The target is a DNA-binding phage zinc finger domain-containing protein from Streptomyces.

Target sequence: MTSRAYRRQPELEHACAWCHAQADEPCTTLRRPRPTSHPGRVEVWVVASTDCPACHAPAGTPCAIPDSVGRMVPGADPDRVQAAHTAHAEALEAASRDIPGGRP

Starting binder sequence: SENRRRQRRLLRQLKQLYREAWFIYRERRRLGISERDIRRFIRIVKRLIREVKRLIREAQRQAAEHGPGPYDPDAVEPQIWYIRKIENLLKALQ

Co-folded model of the target and the binder:
Amino acid sequence: MTSRAYRRQPELEHACAWCHAQADEPCTTLRRPRPTSHPGRVEVWVVASTDCPACHAPAGTPCAIPDSVGRMVPGADPDRVQAAHTAHAEALEAASRDIPGGRP
Amino acid sequence: SENRRRQRRLLRQLKQLYREAWFIYRERRRLGISERDIRRFIRIVKRLIREVKRLIREAQRQAAEHGPGPYDPDAVEPQIWYIRKIENLLKALQ
Repeated sequence: MTSRAYRRQPELEHACAWCHAQADEPCTTLRRPRPTSHPGRVEVWVVASTDCPACHAPAGTPCAIPDSVGRMVPGADPDRVQAAHTAHAEALEAASRDIPGGRP
Repeated sequence: SENRRRQRRLLRQLKQLYREAWFIYRERRRLGISERDIRRFIRIVKRLIREVKRLIREAQRQAAEHGPGPYDPDAVEPQIWYIRKIENLLKALQ
């Protein structure tokens, strides 16, 4: 019964395409663990976890972001990124207040 | 430390700049934002990015000389990632 809402780094649920860390392993630089994850790993988590408030893509569906020639490629709208971090911070705060989720 | 606080401030500024560039890209036709105003925005953003890149190169050089202790790759790599996203938007605006 592992609660994903209590992870300080929620992106660790996903593997990292940048450093090839597996799920639940921290990102590394030159085989040293990093205190923070590669930004691409964080973006994977944002897309997986959060509806976009701007384009309304549901969780699991990426936003369309322009590349350098204006072609639309998958990514995360910056408002979606902010919404994901805000929701996660609120979940951590609720968990630290010891709000009983299953208590009558 | 002062260096870690500066790096966090720069990253916050880059995130904010990316949000502003994205807003301009998304809304320029609807709001009738002039070509002159877009070019002015691009010049301002490029100047800021050049300064951030200079600070990144300085931090990388110091880490090569003294080891990774004062250098924080966790602060710098997100800056590079947001710089790339901003530069893509600037090219798409042209």

Nothing here was measured: all structures and effects on binding are computed predictions.

## Round 1: Trp81→Val

In the starting design, which is the first baseline, Trp81 on binder helix 3 rests against the target's Pro39 and Glu43. With valine in its place, predicted affinity decreases. The variant cannot be placed reliably on the target, and its small branched side chain probably fails to cover the surface that the indole spans.

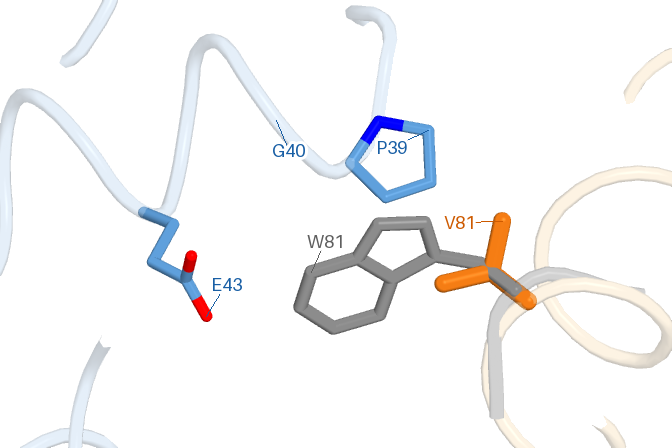
Trp81→Val near target Pro39, Gly40 and Glu43, with the old side chain in gray, the new one in orange and target residues in blue. The close-ups each come from a single predicted structure, whose polar contacts are dashed; a bond that most other predictions lack is treated as absent in the text.

## Round 2: Lys91→Arg

Arginine replaces Lys91, which lies late in helix 3 against target Ser68. Computed binding is essentially unchanged, and the baseline stays. Arginine keeps the Ser68 contact, while binder Trp81 also reaches target Trp18. The two long, positive side chains appear interchangeable here.

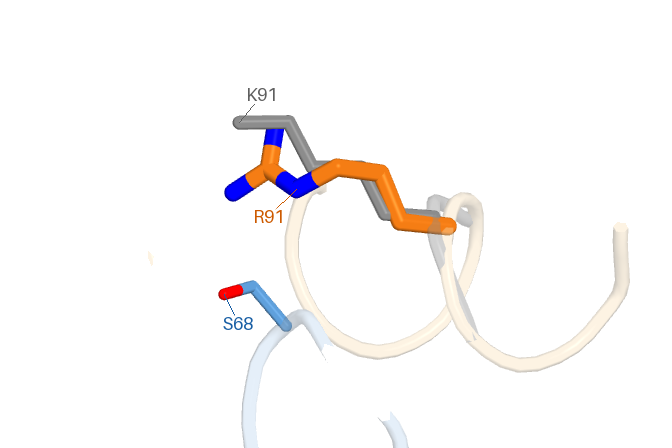
Lys91→Arg beside target Ser68.

## Round 3: Tyr25→Gln

Tyr25, on binder helix 1, lies against target Pro66. The glutamine variant scores far below the baseline and has no dependable bound arrangement. Aromatic rings often stack well on proline, an interaction that a flexible amide is unlikely to reproduce.

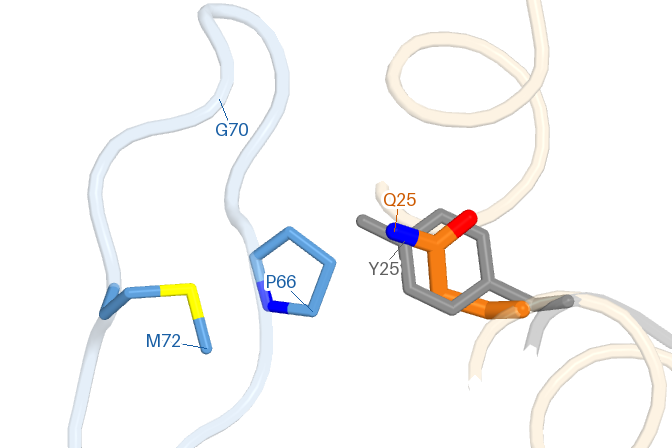
Tyr25→Gln with target Pro66, Gly70 and Met72.

## Round 4: Tyr25→Lys

The same tyrosine over target Pro66 now becomes lysine. This variant underperforms in silico, and its position on the target is uncertain. Since neither a neutral nor a charged flexible chain can stand in for Tyr25, the ring itself probably matters.

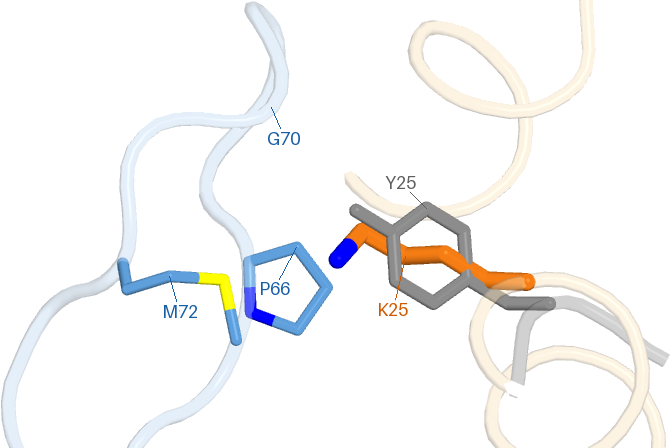
Tyr25→Lys laid onto the baseline pose, with target Pro66, Gly70 and Met72.

## Round 5: Ala92→Phe

Ala92, near the end of helix 3, only grazes the target's Pro66, Asp67, Ser68 and Gly70. With phenylalanine there, predicted affinity increases greatly, and the variant becomes the baseline. The ring settles against target Gly70, whose lack of a side chain plausibly leaves room for a flat aromatic group. Further away, binder Glu77 gains contact with target Trp18 and Thr29, including a hydrogen bond to the latter.

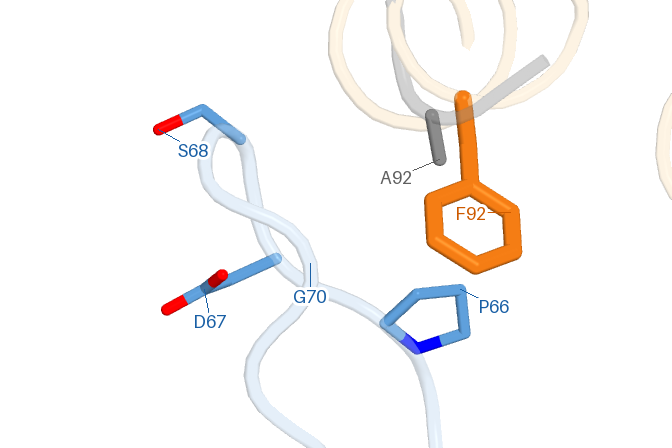
Ala92→Phe among target Pro66, Asp67, Ser68 and Gly70.

## Round 6: Phe92→Leu

Leucine takes the place of the phenylalanine resting on target Gly70. Computed binding goes down sharply, so Phe92 stays. Leucine touches target Pro66, Val69 and Gly70, but binder Glu77 loses its newly gained contacts, and binder Asp74 takes over the hydrogen bond to target Thr29. Hydrophobicity alone seems insufficient at position 92, where the size or flatness of the ring may count.

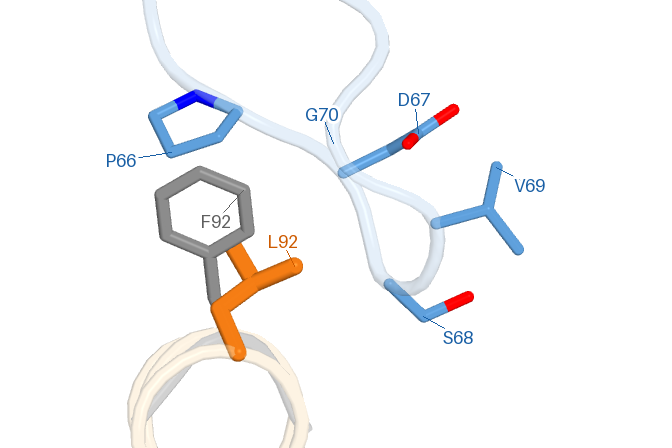
Phe92→Leu with target residues Pro66 through Gly70.

## Round 7: Pro73→Thr

Pro73, early in helix 3, lightly brushes target Thr29 and Leu30. The threonine variant scores level with the baseline and is not kept. Threonine makes no persistent target contact; meanwhile binder Arg84 meets target Trp18, and binder Asp74 loses its packing against target Arg34. The proline ring appears to contribute little.

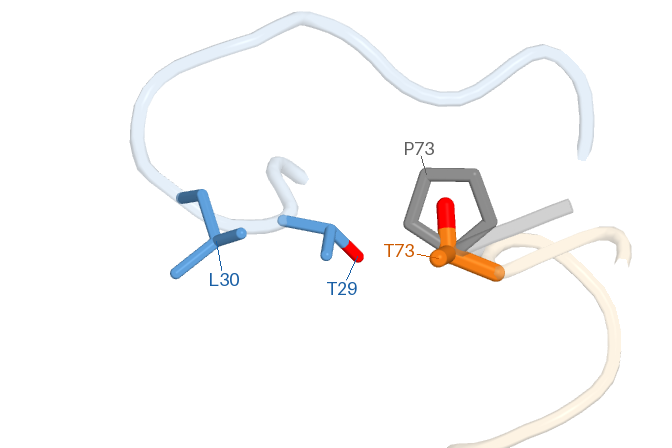
Pro73→Thr near target Thr29 and Leu30.

## Round 8: Asp74→Leu

The neighboring binder residue, Asp74, forms a salt bridge and a backbone hydrogen bond with target Arg34 and also touches target Pro35. With leucine substituted, the binder is predicted to bind far more weakly. No well-defined complex emerges. Leucine is similar in shape but cannot pair with arginine's charge, which is the likely cause.

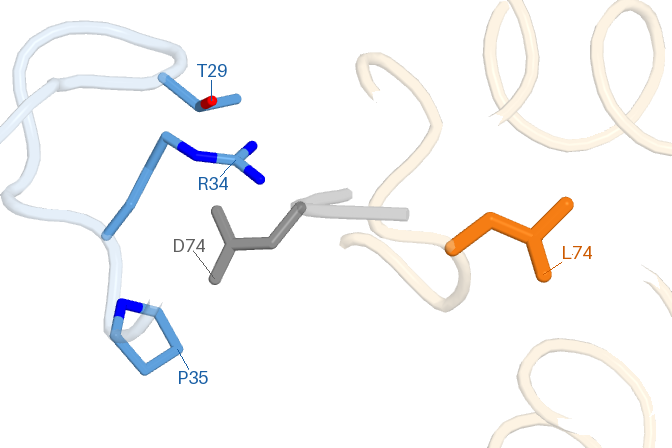
Asp74→Leu superimposed on the baseline pose, with target Thr29, Arg34 and Pro35.

## Round 9: Arg84→Asp

This substitution reverses the charge of a helix 3 residue that has only glancing contact with target Trp18. The variant outperforms the baseline in silico and replaces it. Asp84 has no lasting target contact, but binder Trp22 gains target Cys63 and Ala76 while giving up Pro66 and its hydrogen bond to Asp77. The local contacts do not explain the gain, although lowering the binder's considerable positive charge may help.

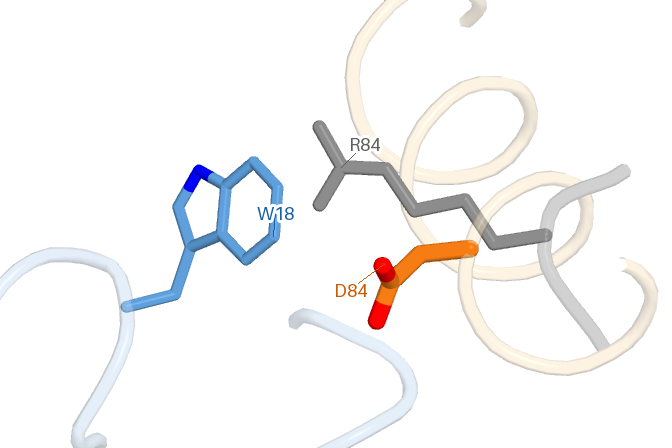
Arg84→Asp beside target Trp18.

## Round 10: Leu89→Val

Leu89 on helix 3 touches target Pro66 in the starting design but has no consistent partner in the current baseline. On shortening it to valine, predicted affinity decreases steeply. Valine does reach Pro66, but the binder shifts: its Trp22 leaves target Cys63 and Ala76, and its Arg26 leaves target Ala54. A shorter, β-branched residue, less suited to a helix, may alter how the whole binder sits.

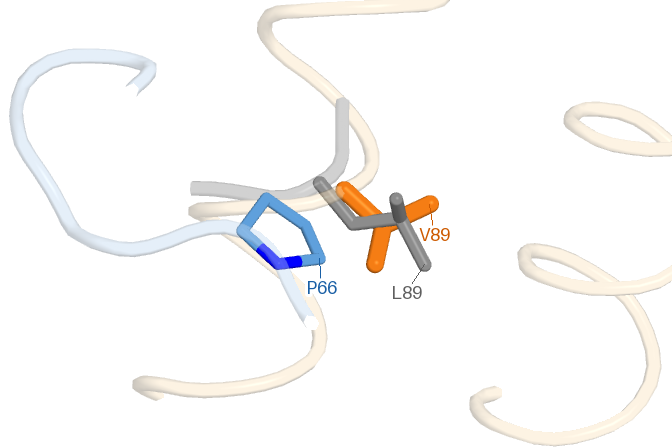
Leu89→Val near target Pro66, with the old binder laid onto the new pose.

## Round 11: Arg19→Lys

Arg19 on helix 1 lies along target Pro78 and forms a salt bridge with target Asp79. Lysine leaves predicted affinity about where it was, and arginine is retained. The Pro78 contact survives while the salt bridge does not, suggesting that this ion pair adds little.

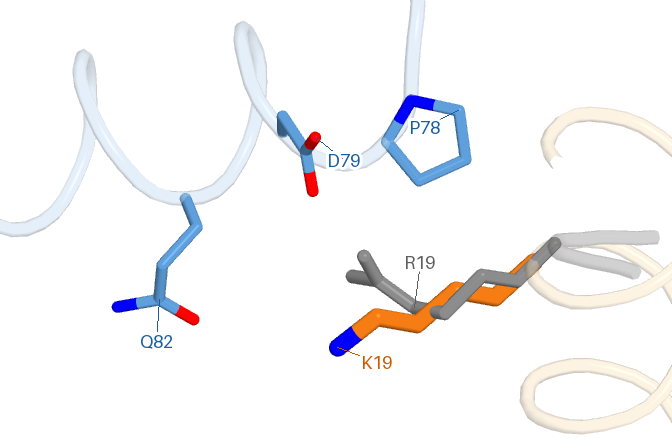
Arg19→Lys with target Pro78, Asp79 and Gln82.

## Round 12: Phe92→Ala

Binder Phe92, which holds no stable target contact in the current baseline, reverts to alanine. The variant underperforms by a wide margin in silico. Alanine touches target Pro66 in a shifted pose, where binder Trp22 loses target Cys63 and Ala76 and binder Glu77 loses target Trp18. The ring may therefore support the overall fit more than its direct contacts suggest.

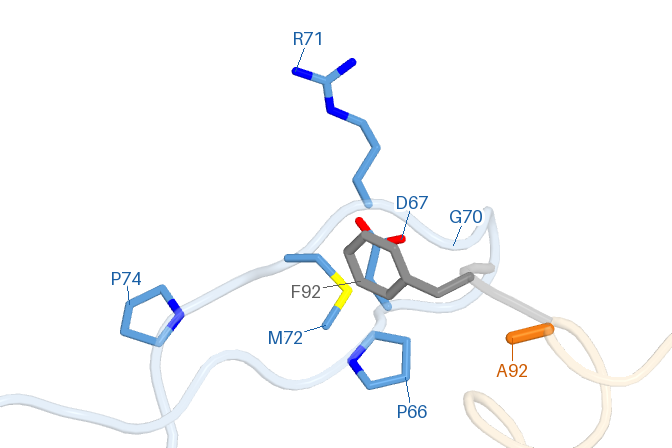
Phe92→Ala with target Pro66, Asp67, Gly70, Arg71, Met72 and Pro74.

## Round 13: Ile80→Arg

Ile80 on helix 3 sits against target Trp18. When it becomes arginine, computed binding goes down markedly. Arginine finds no steady partner, the binder moves, and its Glu77 also parts from Trp18. A compact hydrophobic group probably suits this spot better than a long, charged one.

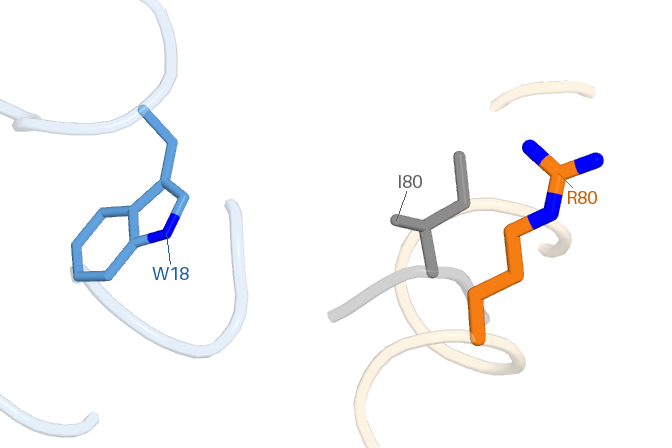
Ile80→Arg next to target Trp18.

## Round 14: Pro78→Tyr

The binder's own Pro78, in helix 3, contacts target Pro39. The tyrosine variant scores far below the baseline. Tyrosine keeps that contact and adds a hydrogen bond to the backbone of target Ser37, but the pose changes and binder Trp22 loses its packing against target Cys63, Ala76 and Asp77. The larger ring seems to gain a local bond at the expense of the fit of helix 1.

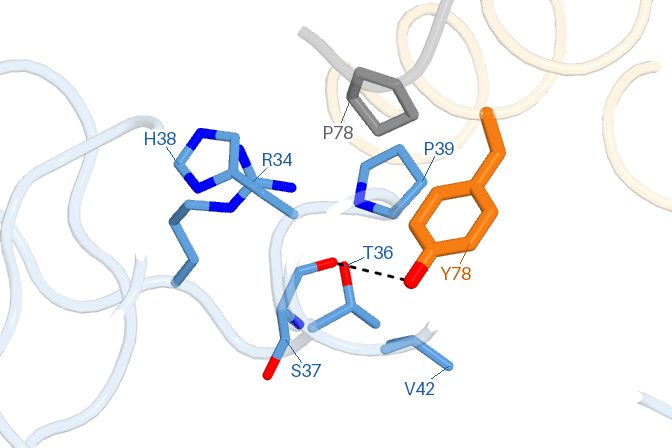
Binder Pro78→Tyr with target Arg34, Thr36, Ser37, His38, Pro39 and Val42.

## Round 15: Lys91→Asn

Binder Lys91, originally against target Ser68, has no sustained contact in this baseline. The asparagine variant is predicted to bind more tightly and is carried forward. Asn91 only skims Ser68, yet binder Tyr18 gains target Ile65, binder Asn88 gains target Asp67, and binder Tyr25 hydrogen-bonds to the backbone of target Ala64. In exchange, binder Ile80 leaves target Trp18, and binder Lys85 loses its salt bridge to target Glu43. Given that arginine makes no difference in round 2, the benefit may come from a shorter, uncharged side chain letting the interface resettle.

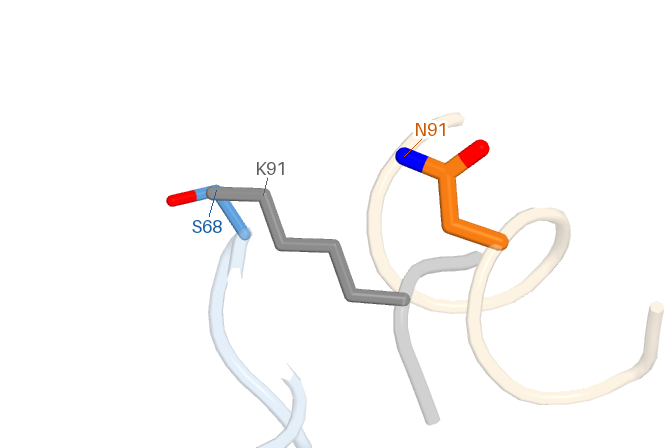
Lys91→Asn beside target Ser68.

## Round 16: Trp81→Val

Valine again replaces binder Trp81, which now covers target Trp18, Pro39, Gly40 and Glu43. Predicted affinity decreases greatly, and tryptophan stays. As in round 1, the variant has no reliable placement, consistent with a need for a broad side chain over this patch.

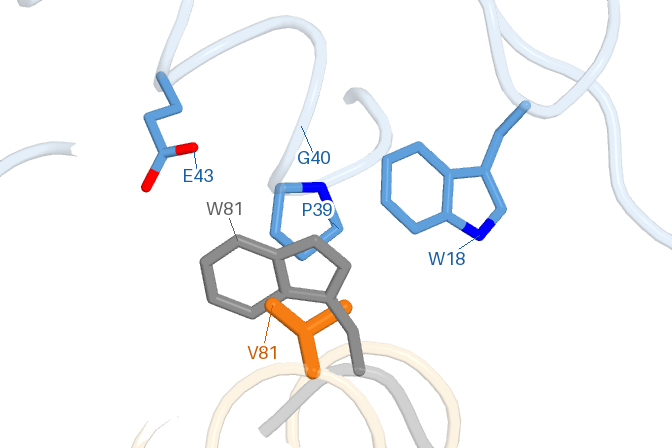
Trp81→Val with target Trp18, Pro39, Gly40 and Glu43.

## Round 17: Arg19→Lys

In the present baseline, binder Arg19 still touches target Pro78 and pairs with target Asp79. Computed binding holds steady with lysine, and the baseline is unchanged. Lysine again keeps Pro78 without the salt bridge, while binder Tyr25 picks up target Met72. Either long, basic residue seems adequate.

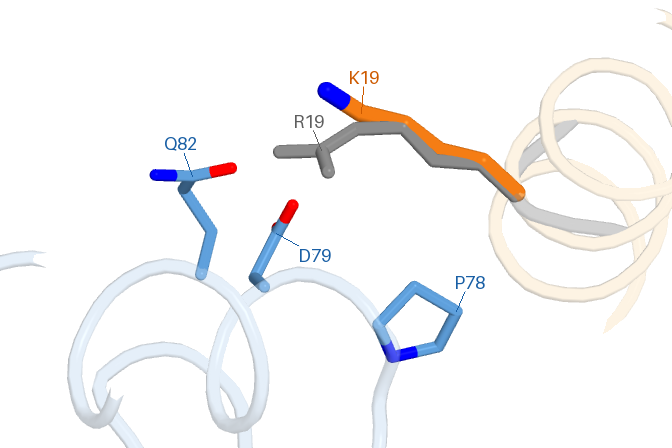
Arg19→Lys near target Pro78, Asp79 and Gln82.

## The resulting design and the target's preferences

The best design in the series carries Arg84→Asp + Lys91→Asn + Ala92→Phe and is predicted to bind far more tightly than the start, with a confidently modelled interface.

Final binder sequence: SENRRRQRRLLRQLKQLYREAWFIYRERRRLGISERDIRRFIRIVKRLIREVKRLIREAQRQAAEHGPGPYDPDAVEPQIWYIDKIENLLNFLQ

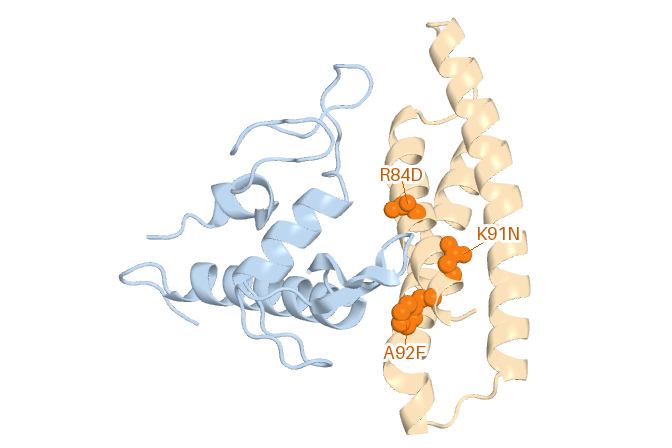
The final complex, with the target in pale blue, the binder in pale orange and the side chains that differ from the start as orange spheres.

The predictions favor aromatic side chains over the target's proline- and glycine-bearing surfaces. On the binder, these are Trp81 over target Trp18, Pro39, Gly40 and Glu43, Tyr25 on target Pro66, and Phe92, which ends up against target Pro66 and Met72. Every non-aromatic replacement tried at these positions lowers computed binding. Binder Tyr18 and Trp22 cover target Ile65 and Pro78, although neither is varied.

Among polar positions, the predictions favor keeping binder Asp74 near target Arg34. In the final model, binder Glu77 makes the salt bridge to that arginine and binder Arg26 pairs with target Asp77 and Asp79, but no substitution tests these pairs. Binder position 19 accepts arginine or lysine, and position 73 proline or threonine. At the margins of the interface, Asp84 and Asn91 are preferred to the original basic residues.

The predictions argue against shortening binder Leu89 to valine, putting arginine at Ile80 or enlarging Pro78 to tyrosine, each of which shifts the pose. They favor a binder that keeps helices 1 and 3 seated together, with its aromatic residues in place, over one that gains a local contact and disturbs that fit.